Scientist: The starting design is a 79-residue minibinder: QPERFTEKDLATMKKYLGPGGIEARENLRDQLRIQIRMLRNSKFPNRPQIQEMIRFVEAQLEIVRERLAEARAEARAAQ

Its target is SsrA-binding protein: MATKAKKQPSAALITNKTARRDYDIRQTYTAGVVLTGAETKSLRTGHGHLKGAFVNIKDHELWLFNATINATNANRNALPEDQQTRARKLLVNKKQLRELVLAKEQGLTIVPLKILTKSRYIKVEIGSAKGLKKYDKRQKLKKRESKIESQRALKLSQH

Modelled complex:
């Protein structure tokens, strides 16, 4: 019998698949998000993704940029393609905003982690994070430079 | 003609970009570059709203570059 995972929750329907690979997540927050009815319906049926999405602060507010919410067949007229990646306002309390501002002052960034589509109101989990690409880029450069030097040494010695 | 940011807009951006040290400013610069790349690689990068987002992040990047240059100059003078 299926003791279906359906009772395990409010598990994210839409995740940022690369966030934990590319970032060290420090602190997480659950934010509201201002959506149209069409966008809400699309998200509740899994029509969206966070590839290339990011969060930034504009005019004392958090904004979710470049998140994609696709139209369904039923709402295509209400969610045209040029509105599917619009910036969307995130809703946090004053304490959360203050903490996120302090994190950015320390050189952290804010990344969207997942969209919670099963709750009464759709929410977005975001996190303050440190990019791991800086370490990966430096390690890759060191490894590539060492390889190039070894190859040059071999060529010079093969006369 | 793209709209330029007002002096008030720039002051607000500077508030949220923080003073930070050299490492913090380098991290922020790198992340802002990534955000610009993500917007440029979006499905409709030439749409006015995407271009507006790019200009917003580019303005932030310029502020961070200036602050990073200042922080590095201060560190050299203190040596």
């Amino acid at each position: 019998m299926a003791t279906k995972a359906k009772k395990q929750p409010s598990a994210a329907l839409i995740t940022n698949k690369t966030a934990r690979r590319d970032y060290d997540i420090r602190q997480t927050y659950t934010a509201g998000v201002v959506l149209t009815g069409a966008e809400t319906k699309s998200l509740r049926t899994g029509h969206g993704h966070l590839k290339g999405a990011f969060v930034n602060i504009k005019d004392h507010e958090l904004w979710l940029f470049n998140a994609t919410i696709n139209a369904t067949n039923a709402n295509r007229n209400a969610l045209p393609e040029d509105q599917q990646t619009r910036a969307r306002k995130l809703l946090v309390n004053k304490k959360q905003l203050r903490e996120l501002v302090l994190a950015k002052e320390q050189g952290l960034t804010i990344v969207p982690l997942k969209i919670l589509t099963k709750s009464r109101y759709i929410k977005v989990e975001i996190g303050s994070a440190k990019g791991l690409k800086k370490y990966d880029k430096r390690q890759k450069l060191k490894k590539r430079e060492s390889k190039i030097e070894s190859q040059r040494a071999l060529k010079l010695s093969q006369h | 003609q793209p709209e330029r940011f007002t002096e008030k807009d720039l002051a607000t951006m500077k508030k949220y970009l923080g003073p930070g040290g050299i490492e913090a400013r380098e991290n922020l610069r790198d992340q802002l570059r990534i955000q610009i790349r993500m917007l440029r690689n979006s499905k409709f990068p030439n749409r006015p709203q995407i271009q507006e987002m790019i200009r917003f992040v580019e303005a932030q990047l310029e502020i961070v570059r200036e602050r990073l240059a200042e922080a590095r100059a201060e560190a050299r003078a203190a040596q």

How do they sit together?

Colleague: Binder helix 1 lies by the target's I57, H60 and V101. Helix 2 runs past the target's K130, Y23, T109 and F54, the following loop meets its E81 and D82, and helix 3 covers its N56, F65 and R86. All these complexes are modeled, so every outcome is a prediction rather than a measurement.

Scientist: What does Q to N at position 49 of the binder do?

Colleague: It scores level with the start, our template, meaning the best design so far. In helix 3, Q49 rests against the target's R86, while the shorter asparagine only grazes D82, T85 and R86. That packing seems dispensable, though other contacts shift too.

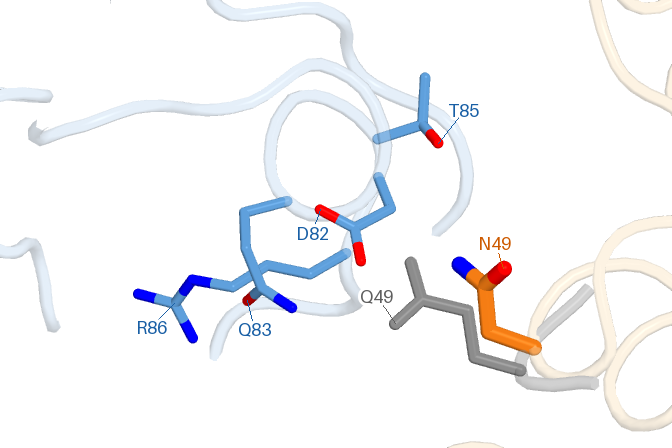
Q to N at position 49, with the old side chain gray, the new one orange, and target D82, Q83, T85 and R86 blue. Dashes in these pictures mark polar contacts in a single prediction; only those that persist from model to model count as bonds in the text.

Scientist: And L to V at position 17?

Colleague: That design scores far below the template. Neither residue at this loop position keeps a steady contact with the target, so the contacts don't explain it. Perhaps the beta-branched valine disturbs the binder's own shape.

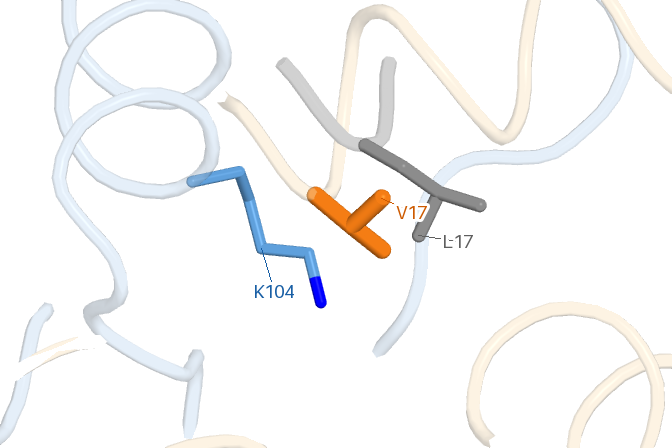
L to V at position 17, with target K104.

Scientist: What about M to Q at position 53?

Colleague: The score hardly moves. M53, in helix 3, lies against the target's F65, R86 and A87. Glutamine keeps F65 and hydrogen-bonds to the target backbone at T85, which may offset the lost packing.

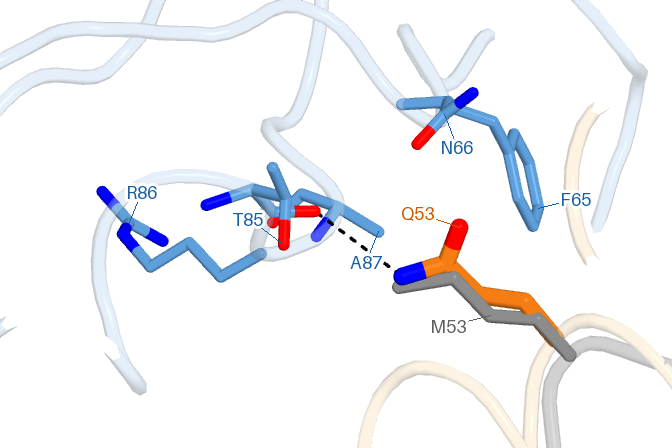
M to Q at position 53, with target F65, T85, R86 and A87.

Scientist: How does Q to W at position 35 fare?

Colleague: It falls far below the template. From helix 2, Q35 packs against the target's F54 and hydrogen-bonds to its N56. With tryptophan there is no reliable predicted pose, so crowding by the large ring is only an inference.

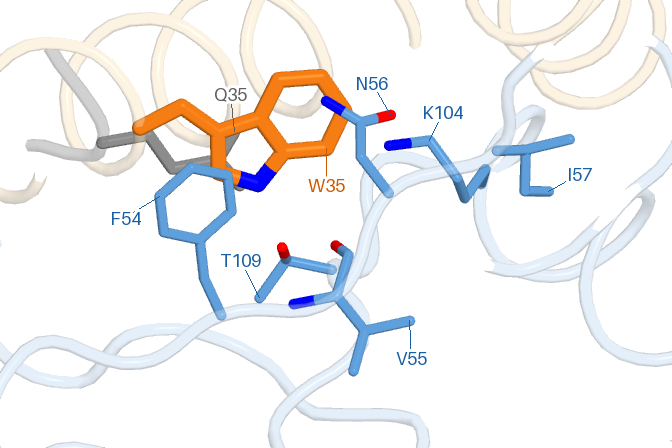
Q to W at position 35, laid onto the template's pose, with target F54, N56 and T109.

Scientist: And T to E at position 12?

Colleague: It scores about the same as the template. T12, in helix 1, just brushes the target's D59 and H60. Glutamate reaches H60 with a hydrogen bond, but a polar contact that competes with water may add little.

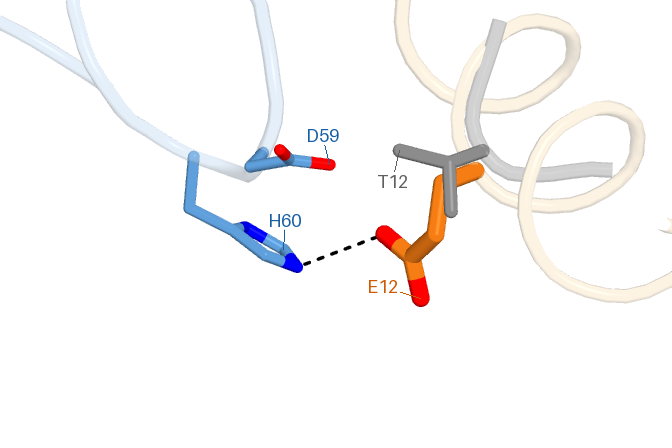
T to E at position 12, with target D59 and H60.

Scientist: What happens with Q to M at position 31?

Colleague: This one scores below the template. Q31, in helix 2, packs against the target's Y23 and T109 and hydrogen-bonds to Y23. Methionine keeps the packing but loses that bond, a likely cost. The bond from binder Q35 to target N56 also goes.

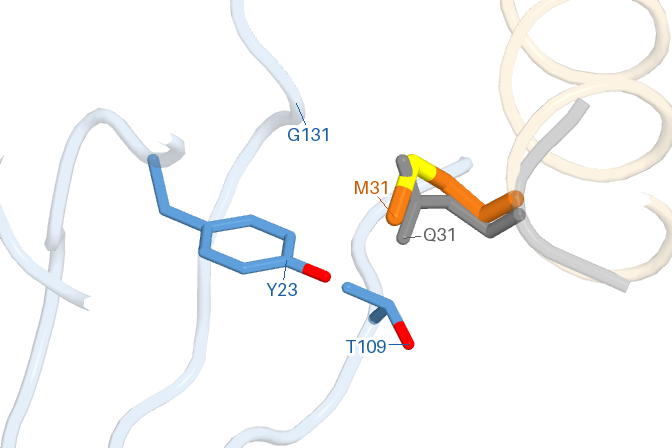
Q to M at position 31, with target Y23, T109 and G131.

Scientist: And Q to T at position 31?

Colleague: It also lands below the template. Threonine touches the target's T109 but loses Y23 altogether. Together with methionine, this suggests that the position needs both length and a hydrogen-bonding tip.

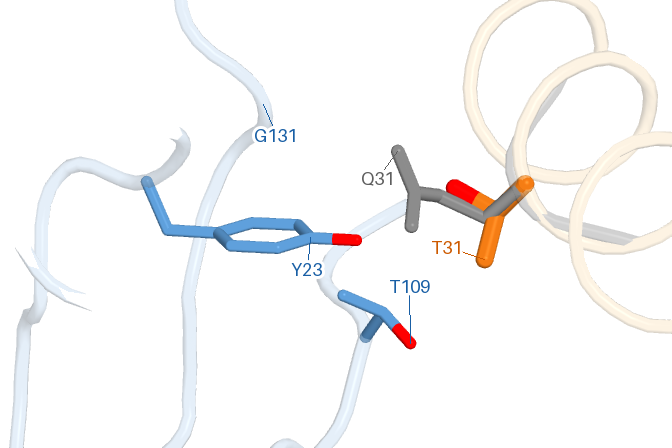
Q to T at position 31, with target Y23, T109 and G131.

Scientist: What does N to L at position 27 give?

Colleague: A score far below the template. N27, in helix 2, sits against the target's G107, whereas leucine only skims G107 and K130. A small polar side chain may fit better against the backbone that glycine leaves exposed, though the contacts hardly explain so large a drop.

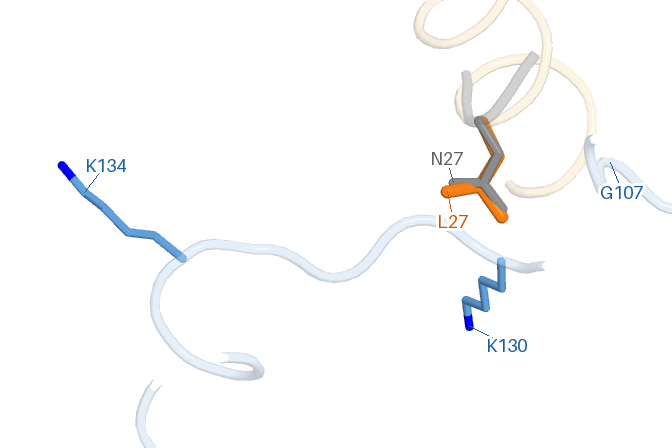
N to L at position 27, with target G107, K130 and K134.

Scientist: How about Q to F at position 35?

Colleague: The design scores far below the template. Where glutamine meets the target's F54 and N56, phenylalanine leaves the binder without a trustworthy placement. As with tryptophan, a rigid ring may not fit, even beside an aromatic target residue.

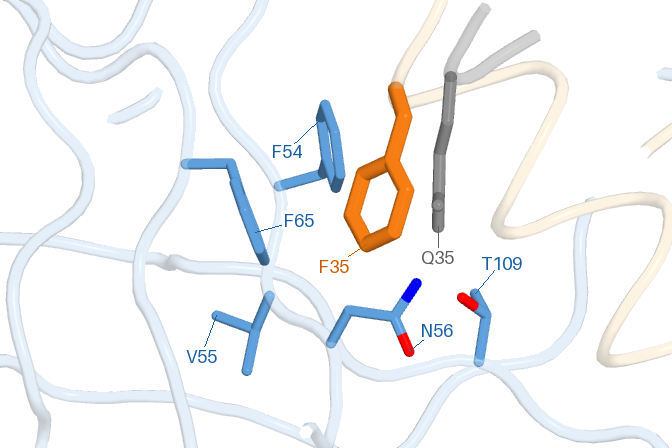
Q to F at position 35, laid onto the template's pose, with target F54, N56, F65 and T109.

Scientist: And P to K at position 19?

Colleague: It scores above the template and takes its place. The loop proline scarcely reaches the target's E105, while lysine packs against it, plausibly helped by its length and opposite charge. Elsewhere, binder P2 and E3 gain contacts with the target's K58, W63 and A87, binder D9 no longer sits near the like-charged D59, and binder Y16 loses H60. The benefit may therefore not be purely local.

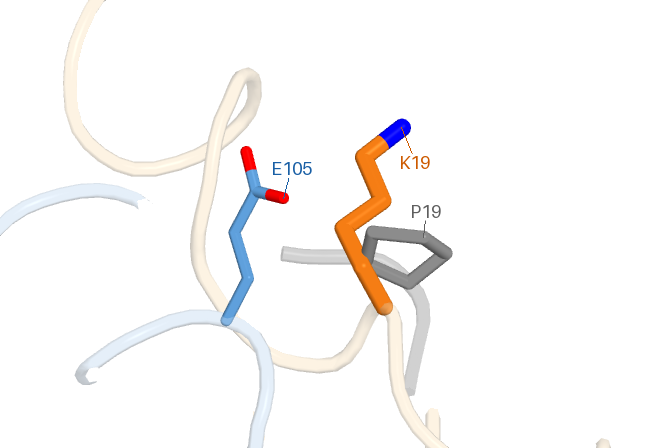
P to K at position 19, with target E105.

Scientist: On that template, what does F to E at position 56 do?

Colleague: The score drops far below it. F56, in helix 3, covers the target's N56, K58 and F65. Glutamate keeps only K58, and the new contacts of binder P2 and E3 vanish. A negative charge near lysine apparently cannot replace the ring's broad packing.

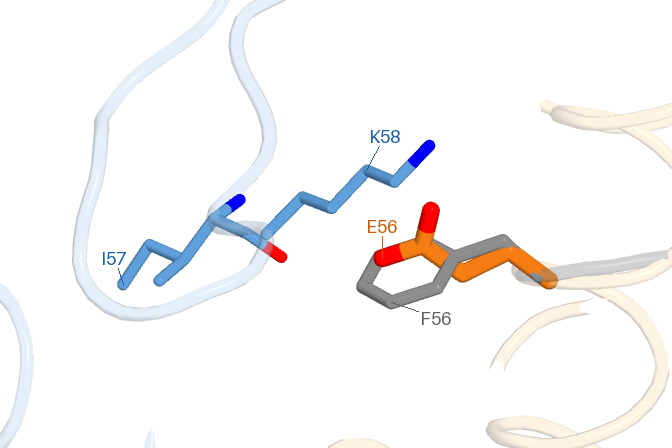
F to E at position 56, the old binder laid onto the new pose, with target I57 and K58.

Scientist: What about R to S at position 47?

Colleague: This design scores above the template and is carried forward. In the outgoing template, the loop's R47 forms a salt bridge with the target's E81. Serine instead rests against the target's D82, and binder K43 gains hydrogen bonds to N70 and Q84. A smaller residue may let the loop settle in a way that outweighs the lost bridge.

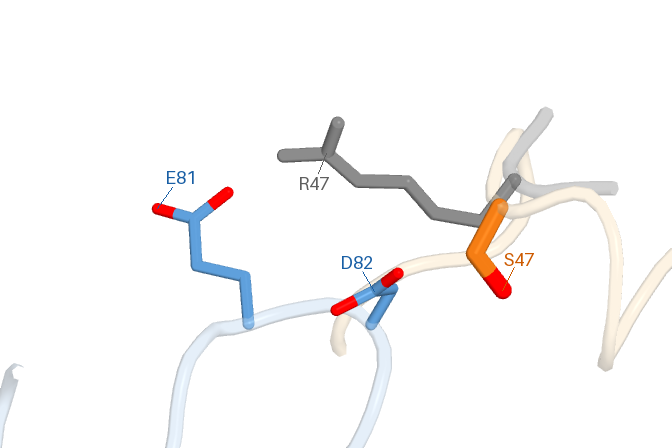
R to S at position 47, with target E81 and D82.

Scientist: And F to N at position 44, in the same loop?

Colleague: It roughly ties with the template. Phenylalanine lies against the target's E81 and Q84. Asparagine hydrogen-bonds to the backbone of E81, and binder K43 gains a salt bridge to that residue. Polar contacts seem to substitute for packing here.

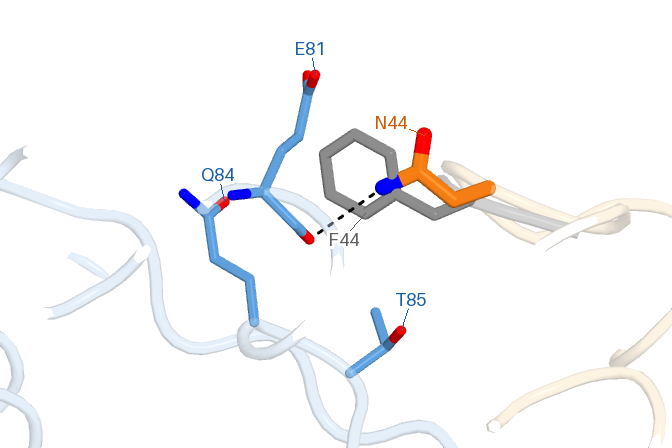
F to N at position 44, with target E81, Q84 and T85.

Scientist: How does E to F at position 3 come out?

Colleague: Above the template, so it becomes the new one. E3, in the N-terminal loop, has a salt bridge with the target's K58. Phenylalanine packs against K58, W63, F65 and A87, whose rings and aliphatic carbons probably reward hydrophobic cover more than a single charge pair. A hydrogen bond from binder N27 to target K133 is lost.

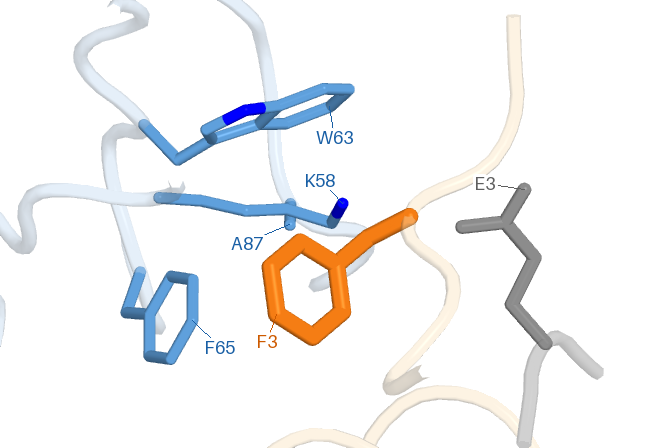
E to F at position 3, the old binder laid onto the new pose, with target K58, W63, F65 and A87.

Scientist: What about L to Q at position 28?

Colleague: The score is essentially unchanged. L28, in helix 2, makes only glancing contact with the target's K104, G107 and L108. Glutamine packs against G107 and hydrogen-bonds to the K104 backbone. Meanwhile binder Y16 changes partners and binder K8 loses its salt bridge to D59, so gains and losses may cancel.

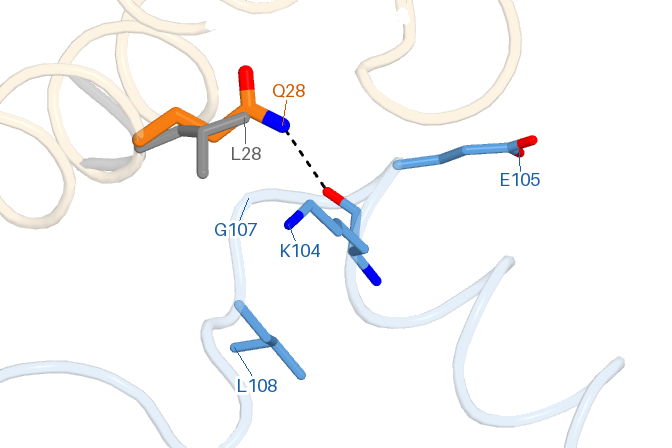
L to Q at position 28, with target K104, G107 and L108.

Scientist: And M to F at position 38?

Colleague: It scores on a par with the template. Both side chains rest on the target's G52 from helix 2, so there seems to be room for a ring. The hydrogen bonds from this residue's backbone to target N66 and from binder K43 to target N70 disappear without evident cost.

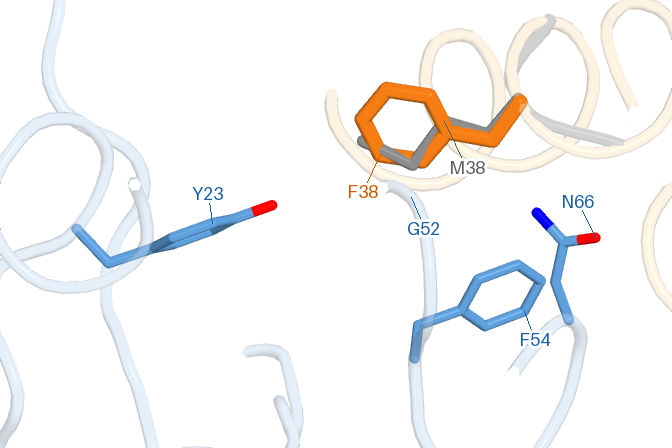
M to F at position 38, with target Y23, G52, F54 and N66.

Scientist: What does Q to F at position 35 do on the current template?

Colleague: Again it scores far below. Here Q35 packs against the target's F54 and hydrogen-bonds to its T109, and the phenylalanine design has no dependable pose. The mutations carried forward apparently do nothing to accommodate a ring here.

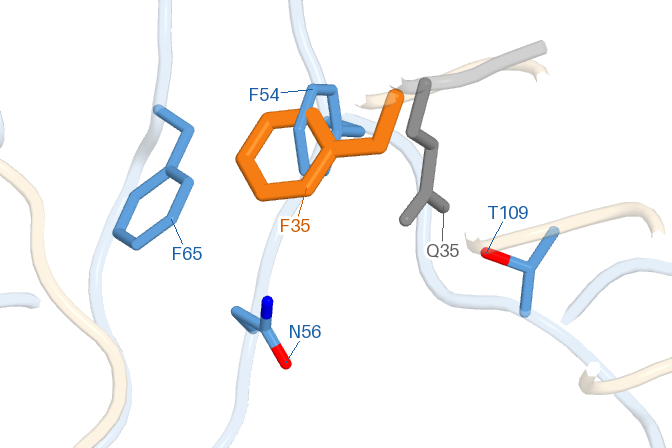
Q to F at position 35, laid onto the current template's pose, with target F54, N56, F65 and T109.

Scientist: And K to N at position 8?

Colleague: It scores much like the template, which stays. K8, in helix 1, forms a salt bridge with the target's D59, which the short, neutral asparagine hardly reaches. That bridge appears to contribute little.

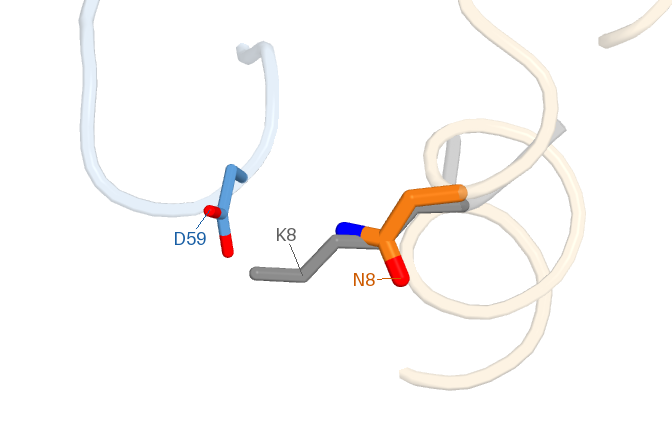
K to N at position 8, with target D59.

Scientist: Which design is best overall?

Colleague: The one combining P to K at position 19, R to S at position 47 and E to F at position 3. It scores far above the start, and its interface is confidently predicted: QPFRFTEKDLATMKKYLGKGGIEARENLRDQLRIQIRMLRNSKFPNSPQIQEMIRFVEAQLEIVRERLAEARAEARAAQ

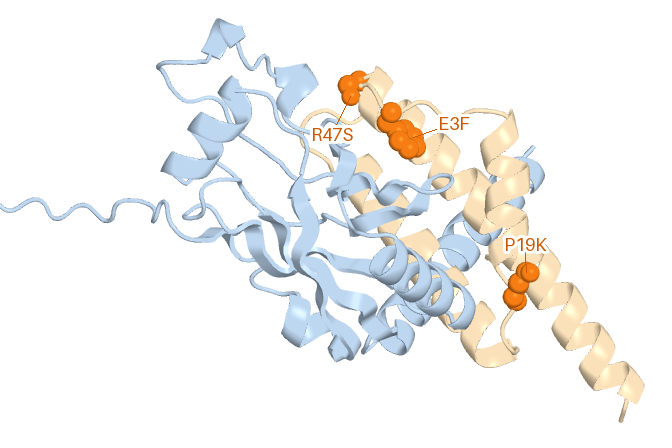
The final complex, with the target pale blue, the binder pale orange and side chains that differ from the start as orange spheres.

Scientist: So what does this target want from a binder?

Colleague: The predictions favor aromatic cover around the target's K58 and F65, supplied by binder F56 and by F3, which also reaches W63 and A87. Glutamate scores lower at both positions. Along helix 2 they favor amides: Q31 reaching the target's Y23, Q35 lying against its F54 with a hydrogen bond to N56 or T109, and N27, which starts beside its G107. In the binder's loops they prefer lysine at 19 and a small serine at 47, though neither is among the final design's steady contacts.

They argue against aromatic rings at binder position 35, methionine or threonine at 31, leucine at 27 and valine in place of L17. Positions 8, 12, 28, 38, 44, 49 and 53 each tolerate the one alternative tried. An extra hydrogen bond or salt bridge does not by itself promise stronger predicted binding, which seems to depend more on each side chain's size and chemistry suiting its patch of the target.